# Reading a nanobody interface, one round at a time

The target is the B5 domain of the phenylalanine--tRNA ligase beta subunit from Mycoplasmoides gallisepticum.

Target sequence: EYHQQVKVNYDKIRSLLGSMNYLPDAMIQKSLTDLGFLVEDDLVYVPSYRNDIYNWQDLVEELLKILNINLFQP

Starting nanobody, numbered sequentially along the chain: QVQLQESGGGLVQAGGSLRLSCAASGITSSRLNWAWYRQTPGKQRERIAIITFNGRTEYVDSVKGRFTISRDDAKNTMYLQMNSLIPEDTAVYYCNLKALTLDDVEEFWGRGTQVTVSS

Predicted starting complex, target first:
């Protein structure tokens, strides 16, 4: 029950967050699947009940709400 | 063109306070992550505080509890309130802005402002 695909760039997500080498693709992908998205490599499928998610900016905003990693790591 | 201008640096005695400002002009995006970095001679520049466009703040342990990052979106200005300053806080402080666009991230840096904490 997916109505949209959004392409993401994991390096740009890491750059925006200023994350060190701690934020592997798999962790970002897990965060997205925990939110109910289907993730296949760099394509993210948006569930039909998420009318508020349209583009990669919306996905990044969701990630900023739920990422548990410390943005400042030794 | 986006321009960042830091202000508020200077000389202060240990235990004192300073408030740094970074004003941005030429910004066309509302999705902005702001950060403060600092650099001492011979060391790599380190990020010490960040405020994301959805309001999440994070601090490096060495400043947590003493420094507070904030922003005023109407003025496109970020602040760093620096309390209980110690000589180890002596550094050049840089404003960093990352603008989230439709499919990219653009990064901008200020020129830096010197903070010197005397013992």
């Amino acid at each position: 029950e997916y109505h949209q695909q959004v392409k993401v760039n994991y390096d740009k997500i890491r750059s925006l967050l200023g994350s060190m080498n701690y934020l592997p693709d798999a962790m970002i992908q897990k965060s997205l699947t925990d939110l109910g998205f289907l993730v296949e490599d760099d394509l993210v499928y948006v569930p039909s009940y998420r009318n508020d998610i349209y583009n990669w900016q919306d996905l990044v905003e969701e990630l900023l709400k739920i990422l548990n990693i410390n943005l400042f790591q030794p | 063109q986006v321009q960042l201008q830091e202000s508020g640096g200077g000389l202060v005695q240990a235990g004192g306070s300073l408030r740094l400002s970074c004003a941005a002009s030429g910004i066309t995006s509302s999705r902005l992550n702001w950060a403060w970095y600092r650099q001492t001679p011979g060391k790599q520049r380190e990020r010490i505080a960040i405020i994301t466009f959805n309001g999440r703040t994070e601090y490096v342990d060495s400043v947590k509890g003493r420094f507070t990052i904030s922003r005023d979106d109407a003025k496109n200005t970020m602040y760093l309130q620096m309390n209980s300053l110690i000589p180890e806080d002596t550094a050049v402080y840089y404003c960093n802005l990352k603008a989230l666009t439709l499919d990219d991230v653009e990064e901008f840096w200020g020129r830096g402002t010197q903070v010197t904490v005397s013992s």

Every structure and binding outcome here comes from computation, with nothing measured in the laboratory.

## CDR2 and the CDR3 loop

Round 1. Problem: The binder's Phe53, in CDR2, packs against target Glu61 and Leu64, while its Tyr59 makes no lasting contact. Would the F53L, Y59F variant be a stronger or weaker candidate than the starting design?

Solution: Weaker, the prediction suggests, and no reliable pose emerges. Leucine may cover less of the target helix than a ring does, but either mutation could be responsible. The starting design remains the running best.

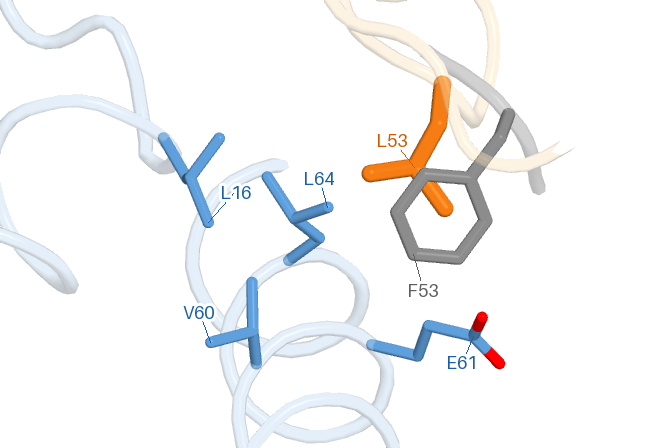
F53L near target Leu16, Val60, Glu61 and Leu64, with the old side chain gray, the new one orange and target residues blue. In every panel, a dashed line is a polar contact in that particular model; the description keeps to bonds found in a majority of the models.

Round 2. Problem: In CDR3, the binder's Leu102 hydrogen bonds through its backbone to target Trp56. What happens to binding with L102I?

Solution: Predicted binding deteriorates, and the binder's placement becomes uncertain. Isoleucine has the same backbone groups, so the contact alone does not explain this.

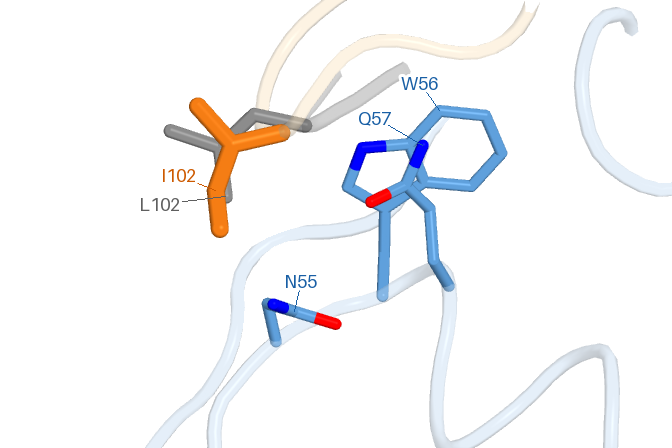
L102I beside target Asn55, Trp56 and Gln57.

Round 3. Problem: The binder's Asp104, in CDR3, lies against target Lys12 and forms a salt bridge with it. How is binding affected by D104V?

Solution: Negatively, in the prediction, which finds no convincing pose. Valine is uncharged, so losing the salt bridge is a likely cause.

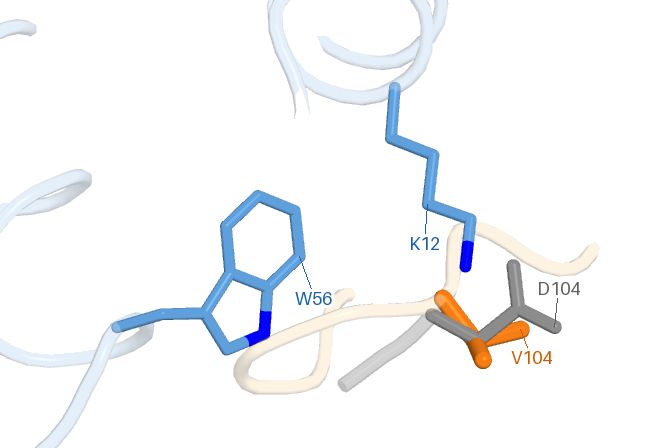
D104V laid onto the earlier pose, near target Lys12 and Trp56.

Round 4. Problem: Next door, the binder's Asp103 makes a backbone hydrogen bond to target Lys12. If D103S were made, would you expect a stronger or weaker binder?

Solution: Weaker, as modelled, with no dependable docking. Serine could make the same bond, so aspartate may instead help through its charge or by shaping the loop.

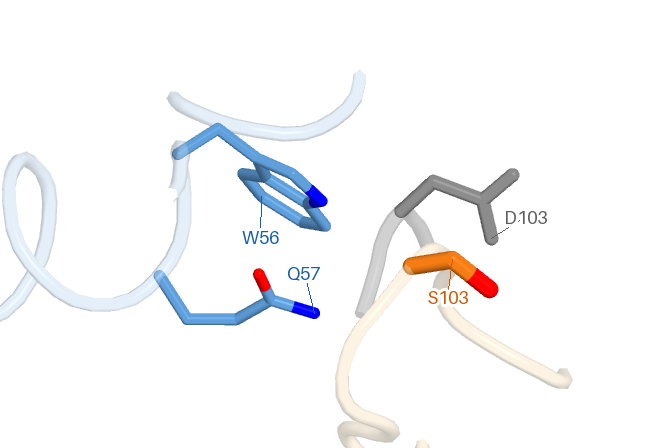
D103S with target Trp56 and Gln57.

## CDR1 and CDR2 against the target helices

Round 5. Problem: The binder's Ile50, in CDR2, only grazes target Leu17. Would the I50N variant be a stronger or weaker candidate?

Solution: Weaker, it seems, as the model cannot settle on a pose. So faint a contact explains little, though isoleucine may support the binder's own packing.

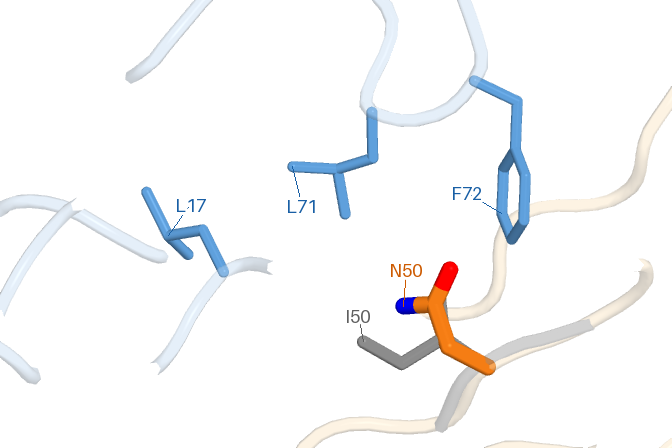
I50N laid onto the earlier pose, near target Leu17, Leu71 and Phe72.

Round 6. Problem: In CDR1, the binder's Asn33 rests on target Leu16 and hydrogen bonds to its backbone. What happens to binding with N33M?

Solution: Predicted binding stays about level, so Asn33 is retained. Met33 still packs on target Leu16, without the hydrogen bond, and the shifted pose brings binder Phe53 onto that leucine too. Binder Asn54 leaves target Leu64, and binder Leu100 loses its packing on target Trp56 and its bond to Gln57. The gains and losses may cancel.

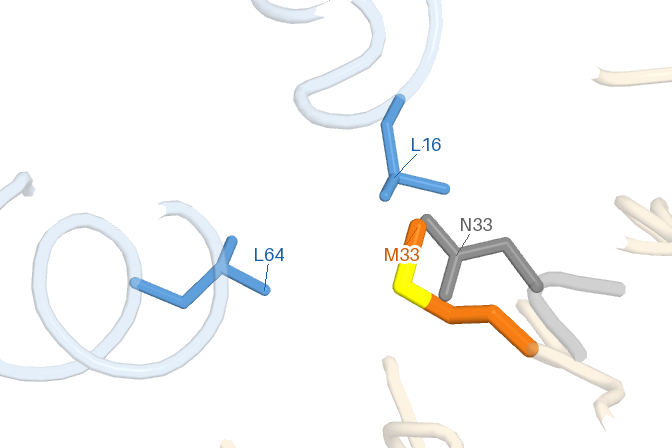
N33M beside target Leu16 and Leu64.

Round 7. Problem: The binder's Arg31, in CDR1, packs on target Gln57 and forms a salt bridge with target Asp58, while binder Ile50 brushes target Leu17. How is binding affected by R31H with I50V?

Solution: Negatively, by prediction, with no trustworthy pose. Histidine probably gives up the salt bridge and valine is smaller than isoleucine, but their effects cannot be separated.

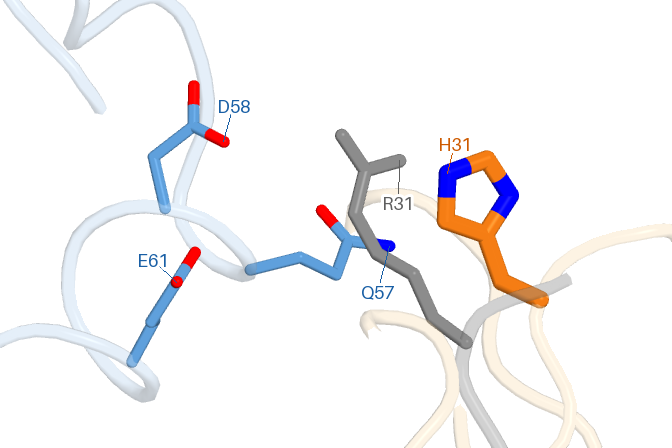
R31H near target Gln57, Asp58 and Glu61.

Round 8. Problem: The binder's Arg56, in CDR2, hydrogen bonds to the backbone of target Leu64 and Leu67. Would you call the R56T variant a stronger or weaker binder?

Solution: Weaker, according to the model, which no longer places it with confidence. Threonine is probably too short to reach those backbone groups.

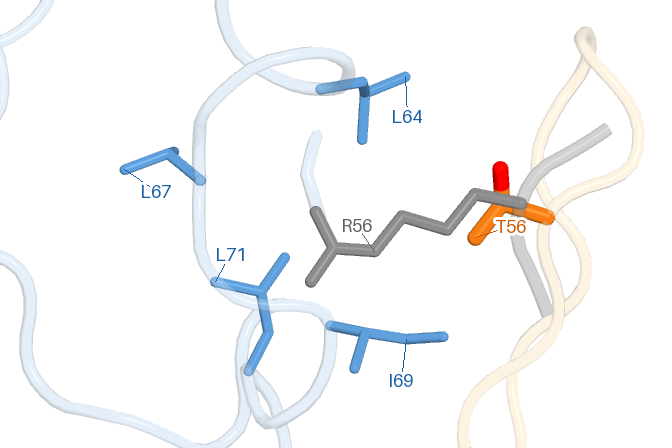
R56T with target Leu64, Leu67, Ile69 and Leu71.

## The CDR3 tip and the edge of CDR2

Round 9. Problem: The binder's Leu102 holds target Trp56 by a backbone hydrogen bond. Would the L102S variant be a stronger or weaker candidate?

Solution: Weaker, it appears, with no clear pose predicted. Lost bulk cannot be the whole explanation, since isoleucine also fares worse in this design.

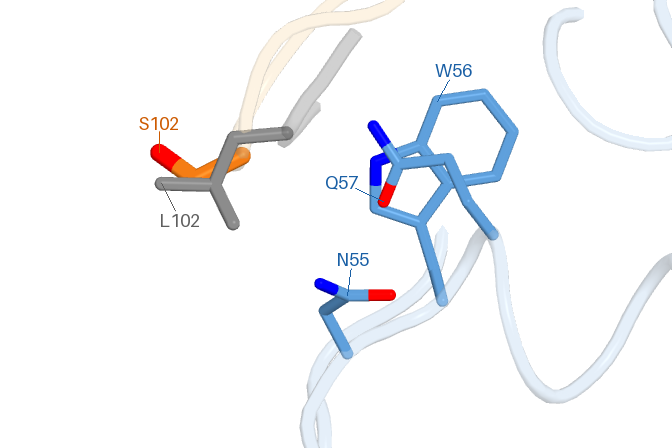
L102S beside target Asn55, Trp56 and Gln57.

Round 10. Problem: The backbone of the binder's Thr101, in CDR3, hydrogen bonds to target Trp56 and Gln57. What happens to binding with T101Y?

Solution: Predicted binding deteriorates, and the docking is unresolved. A large ring may disturb a loop that must lie close to the target.

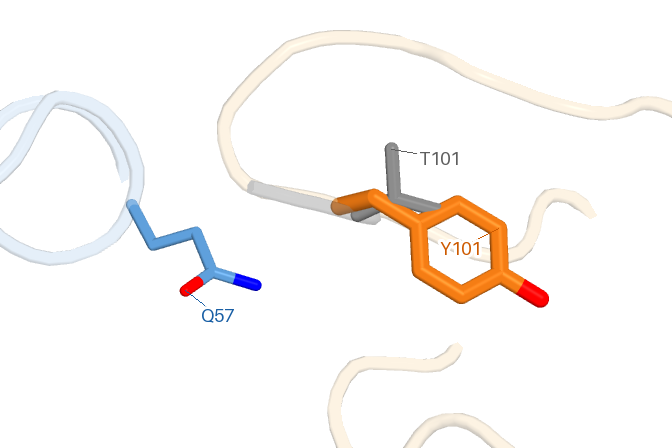
T101Y laid onto the earlier pose, next to target Gln57.

Round 11. Problem: In CDR3, the binder's Val105 nestles against target Lys12, Leu16 and Trp56, and its Leu102 bonds to that same tryptophan. How is binding affected by L102R with V105H?

Solution: Negatively, the model suggests, offering no firm pose. Histidine may be too large and polar for valine's niche, though the arginine could equally be responsible.

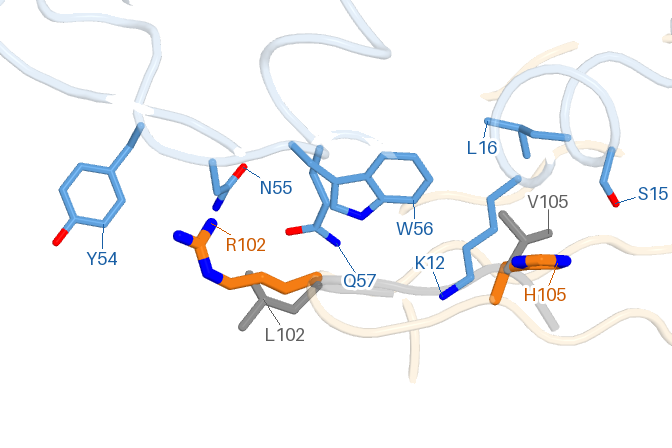
V105H and L102R laid onto the earlier pose, near target Lys12, Ser15, Leu16, Trp56 and Gln57.

Round 12. Problem: The binder's Tyr59, in CDR2, has no persistent target contact. If Y59W were made, would you expect a stronger or weaker binder?

Solution: Weaker, as computed, and without a credible pose. The contacts do not say why.

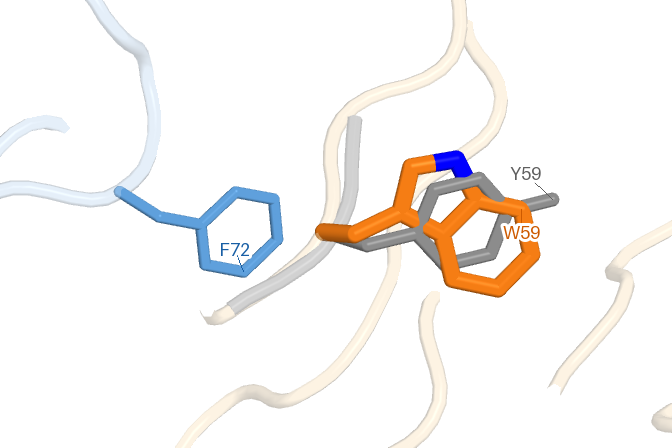
Y59W laid onto the earlier pose, with target Phe72.

Round 13. Problem: The binder's Leu102 still makes its backbone bond to target Trp56. Would the L102M variant be a stronger or weaker candidate?

Solution: Weaker, it seems, with the predicted placement again in doubt. Branched, small and flexible replacements all fare worse, so the starting loop may be sensitive to any change here. The starting design is still the running best.

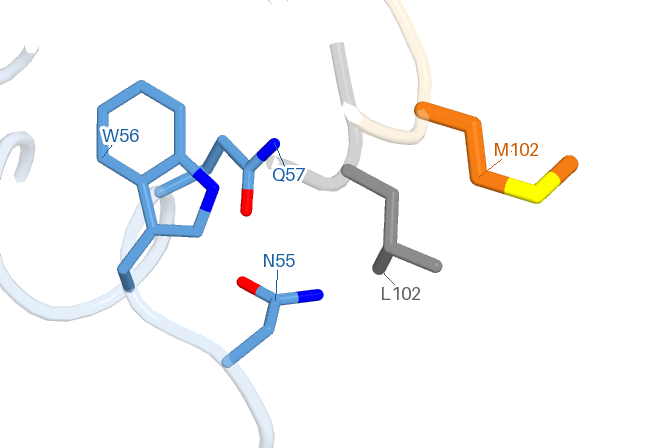
L102M beside target Asn55, Trp56 and Gln57.

## The hydrophobic patch and its polar rim

Round 14. Problem: The binder's Thr52, in CDR2, packs against target Leu64. What happens to binding with T52L?

Solution: Predicted binding improves, and this becomes the running best. Leu52 packs on target Leu17 and Leu71, where a longer, nonpolar side chain plausibly fits better. Binder Arg56 and Glu58 engage target Leu71, and binder Val60 meets target Phe72. In exchange, binder Asn54 and Arg56 lose contacts with target Leu64, and binder Asp104 stops packing on target Lys12.

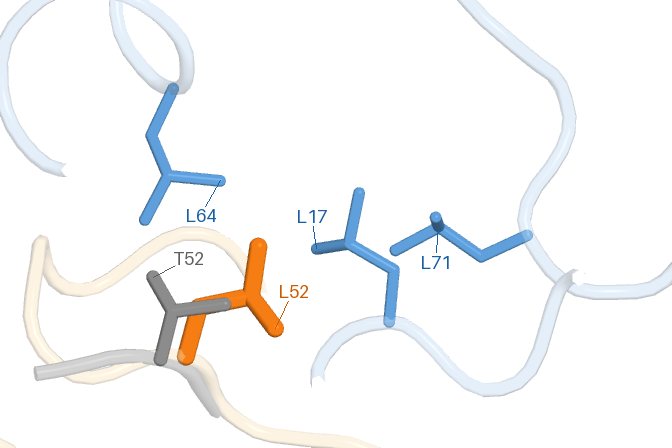
T52L among target Leu17, Leu64 and Leu71.

Round 15. Problem: With T52L in place, the binder's Leu102 packs on target Gln57 as well as bonding to target Trp56. How is binding affected by L102I now?

Solution: It isn't, really, in the prediction, so the mutation is not kept. Ile102 preserves both contacts and adds packing on target Asn55, while binder Glu58 loses its bond to the backbone of target Leu71. The contrast with round 2 suggests that this position's tolerance depends on the rest of the interface.

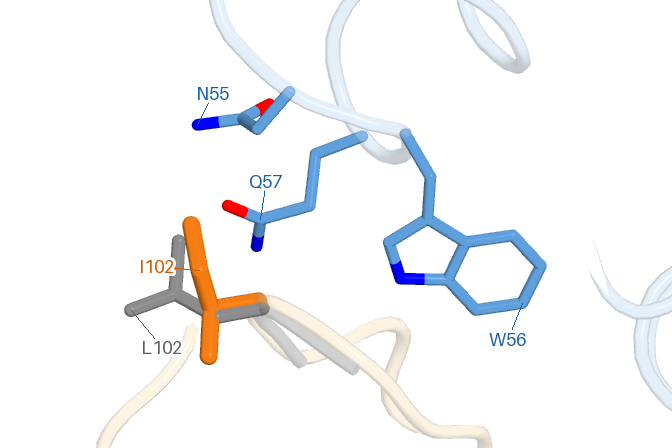
L102I beside target Asn55, Trp56 and Gln57.

Round 16. Problem: The binder's Arg31 now lies on target Gln57 and forms salt bridges with target Asp58 and Glu61. If R31Y were made, would you expect a stronger or weaker binder?

Solution: Stronger, as modelled, and R31Y joins the running best. The pose shifts, with Tyr31 packing on target Glu61 and Leu64. Binder Leu52 reaches target Gly18, and binder Asn54 packs on and hydrogen bonds to target Asn68. Binder Asn33 stops packing on target Leu16, and framework Arg47 loses its bonds to the backbone of target Leu17 and Leu71.

A broad ring on the helix may be worth more than the salt bridges. Lost charge therefore need not explain round 7, where the smaller histidine came with a second mutation.

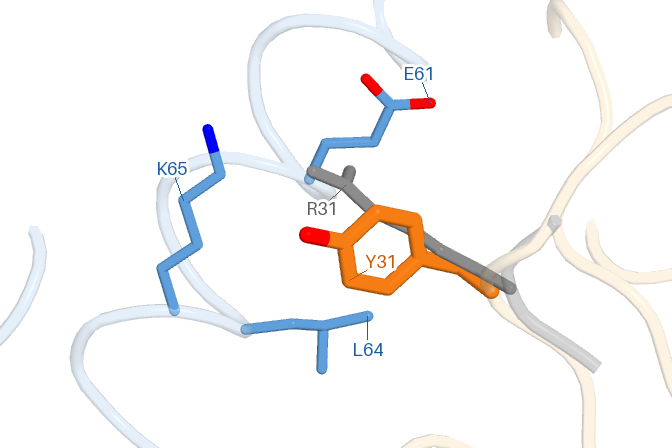
R31Y near target Glu61, Leu64 and Lys65, with the old binder laid onto the new pose.

Round 17. Problem: In this pose, the binder's Glu58, in CDR2, packs on target Ser19 and hydrogen bonds to its side chain and backbone. Would the E58N variant be a stronger or weaker candidate?

Solution: Weaker, the model indicates, so Glu58 stays. The pose moves, and Asn58 rests on target Leu71 and Phe72. Binder Asn33 and Arg47 regain contacts with target Leu16 and Leu71, respectively. However, binder Tyr31 trades target Leu64 for Gln57, binder Leu52 leaves target Gly18, and binder Asn54 loses its bond to target Asn68. Glutamate's reach and charge probably help anchor the preferred pose at target Ser19.

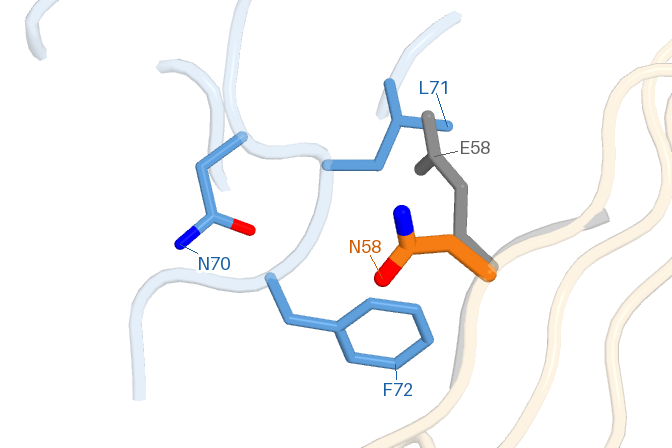
E58N near target Asn70, Leu71 and Phe72, with the old binder laid onto the new pose.

## CDR3 and CDR1 around target Gln57

Round 18. Problem: The binder's Leu102 now shares a backbone-to-backbone hydrogen bond with target Gln57, while its Glu107, also in CDR3, has no steady contact. What happens to binding with L102I and E107D?

Solution: Predicted binding improves, and both are carried forward. Ile102 only skims target Asn55, Trp56 and Gln57, Asp107 has no steady contact either, and binder Lys98 gains packing on target Leu16. The loop may sit slightly differently, but neither mutation can take the credit alone.

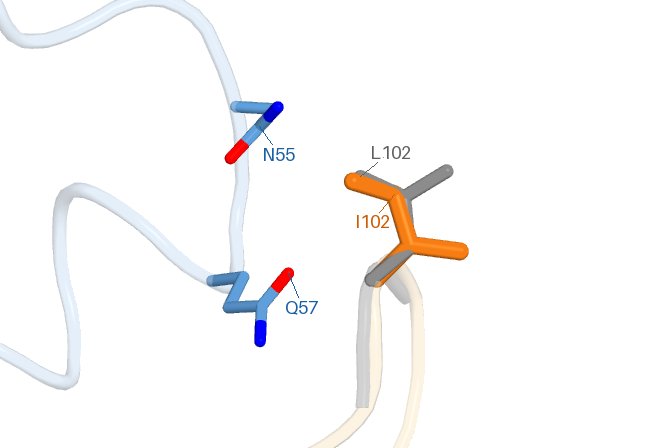
L102I beside target Asn55 and Gln57.

Round 19. Problem: The binder's Leu32, in CDR1, makes no regular contact with the target. How is binding affected by L32N?

Solution: Positively, in the prediction, and the mutation is kept. Asn32 makes no regular contact either, but binder Thr28 now hydrogen bonds to target Gln57, and binder Ser29 packs on that glutamine and bonds to target Glu61. Binder Leu52 loses target Leu17, and binder Leu100 loses target Glu61. The effect is probably indirect, through a reshaped CDR1.

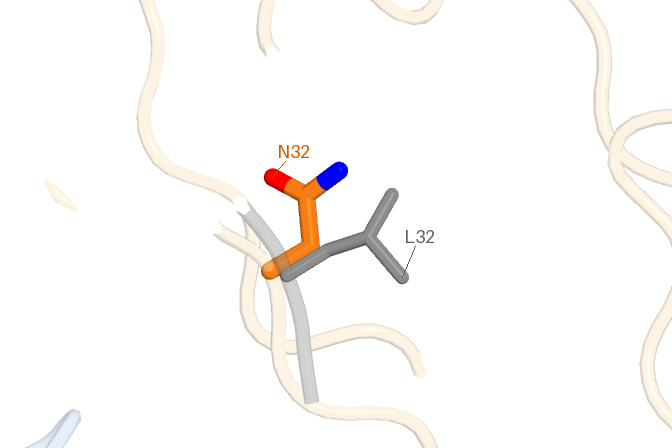
L32N, with no target residue close enough to be drawn.

## What this target wants from a binder

The best design overall carries R31Y, L32N, T52L, L102I and E107D. It has a confidently modelled interface and is predicted to be a far better binder than the start.

Final sequence: QVQLQESGGGLVQAGGSLRLSCAASGITSSYNNWAWYRQTPGKQRERIAIILFNGRTEYVDSVKGRFTISRDDAKNTMYLQMNSLIPEDTAVYYCNLKALTIDDVEDFWGRGTQVTVSS

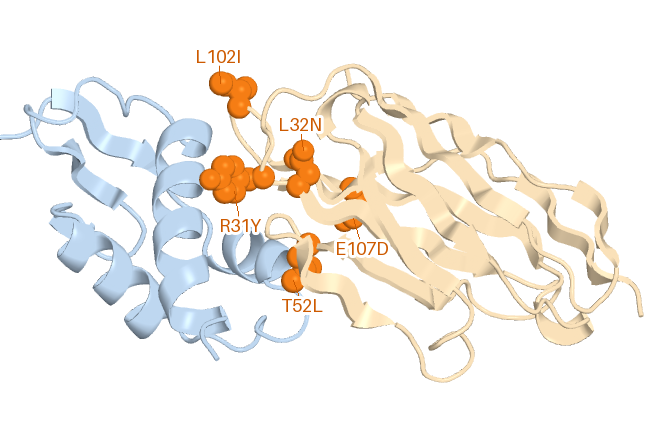
The final complex, with the target pale blue, the binder pale orange and side chains that differ from the start as orange spheres.

The predictions favor broad or nonpolar side chains on the target's helical face. Binder Tyr31 covers target Glu61, Leu64 and Lys65, binder Phe53 lies on target Leu64 and Asn68, and binder Leu52 meets target Gly18 and Phe72. In CDR3, Leu100 packs on target Trp56, Gln57 and Val60, Ile102 on target Asn55 and Gln57, and Val105 on target Lys12 and Leu16.

Around that core, they favor polar partners: binder Asp104 for target Lys12, binder Glu58 for target Ser19, binder Asn54 for target Asn68, and binder Thr28 and Ser29 for target Gln57 and Glu61, apparently helped by asparagine at binder position 32.

They argue against shortening binder Arg56 or Glu58, removing the acids at binder positions 103 and 104, putting a large ring at 101, or making 50 polar, although most of these were tested only in the starting design. Even positions with little target contact can matter, and a mutation disfavored in one design may be tolerated in another.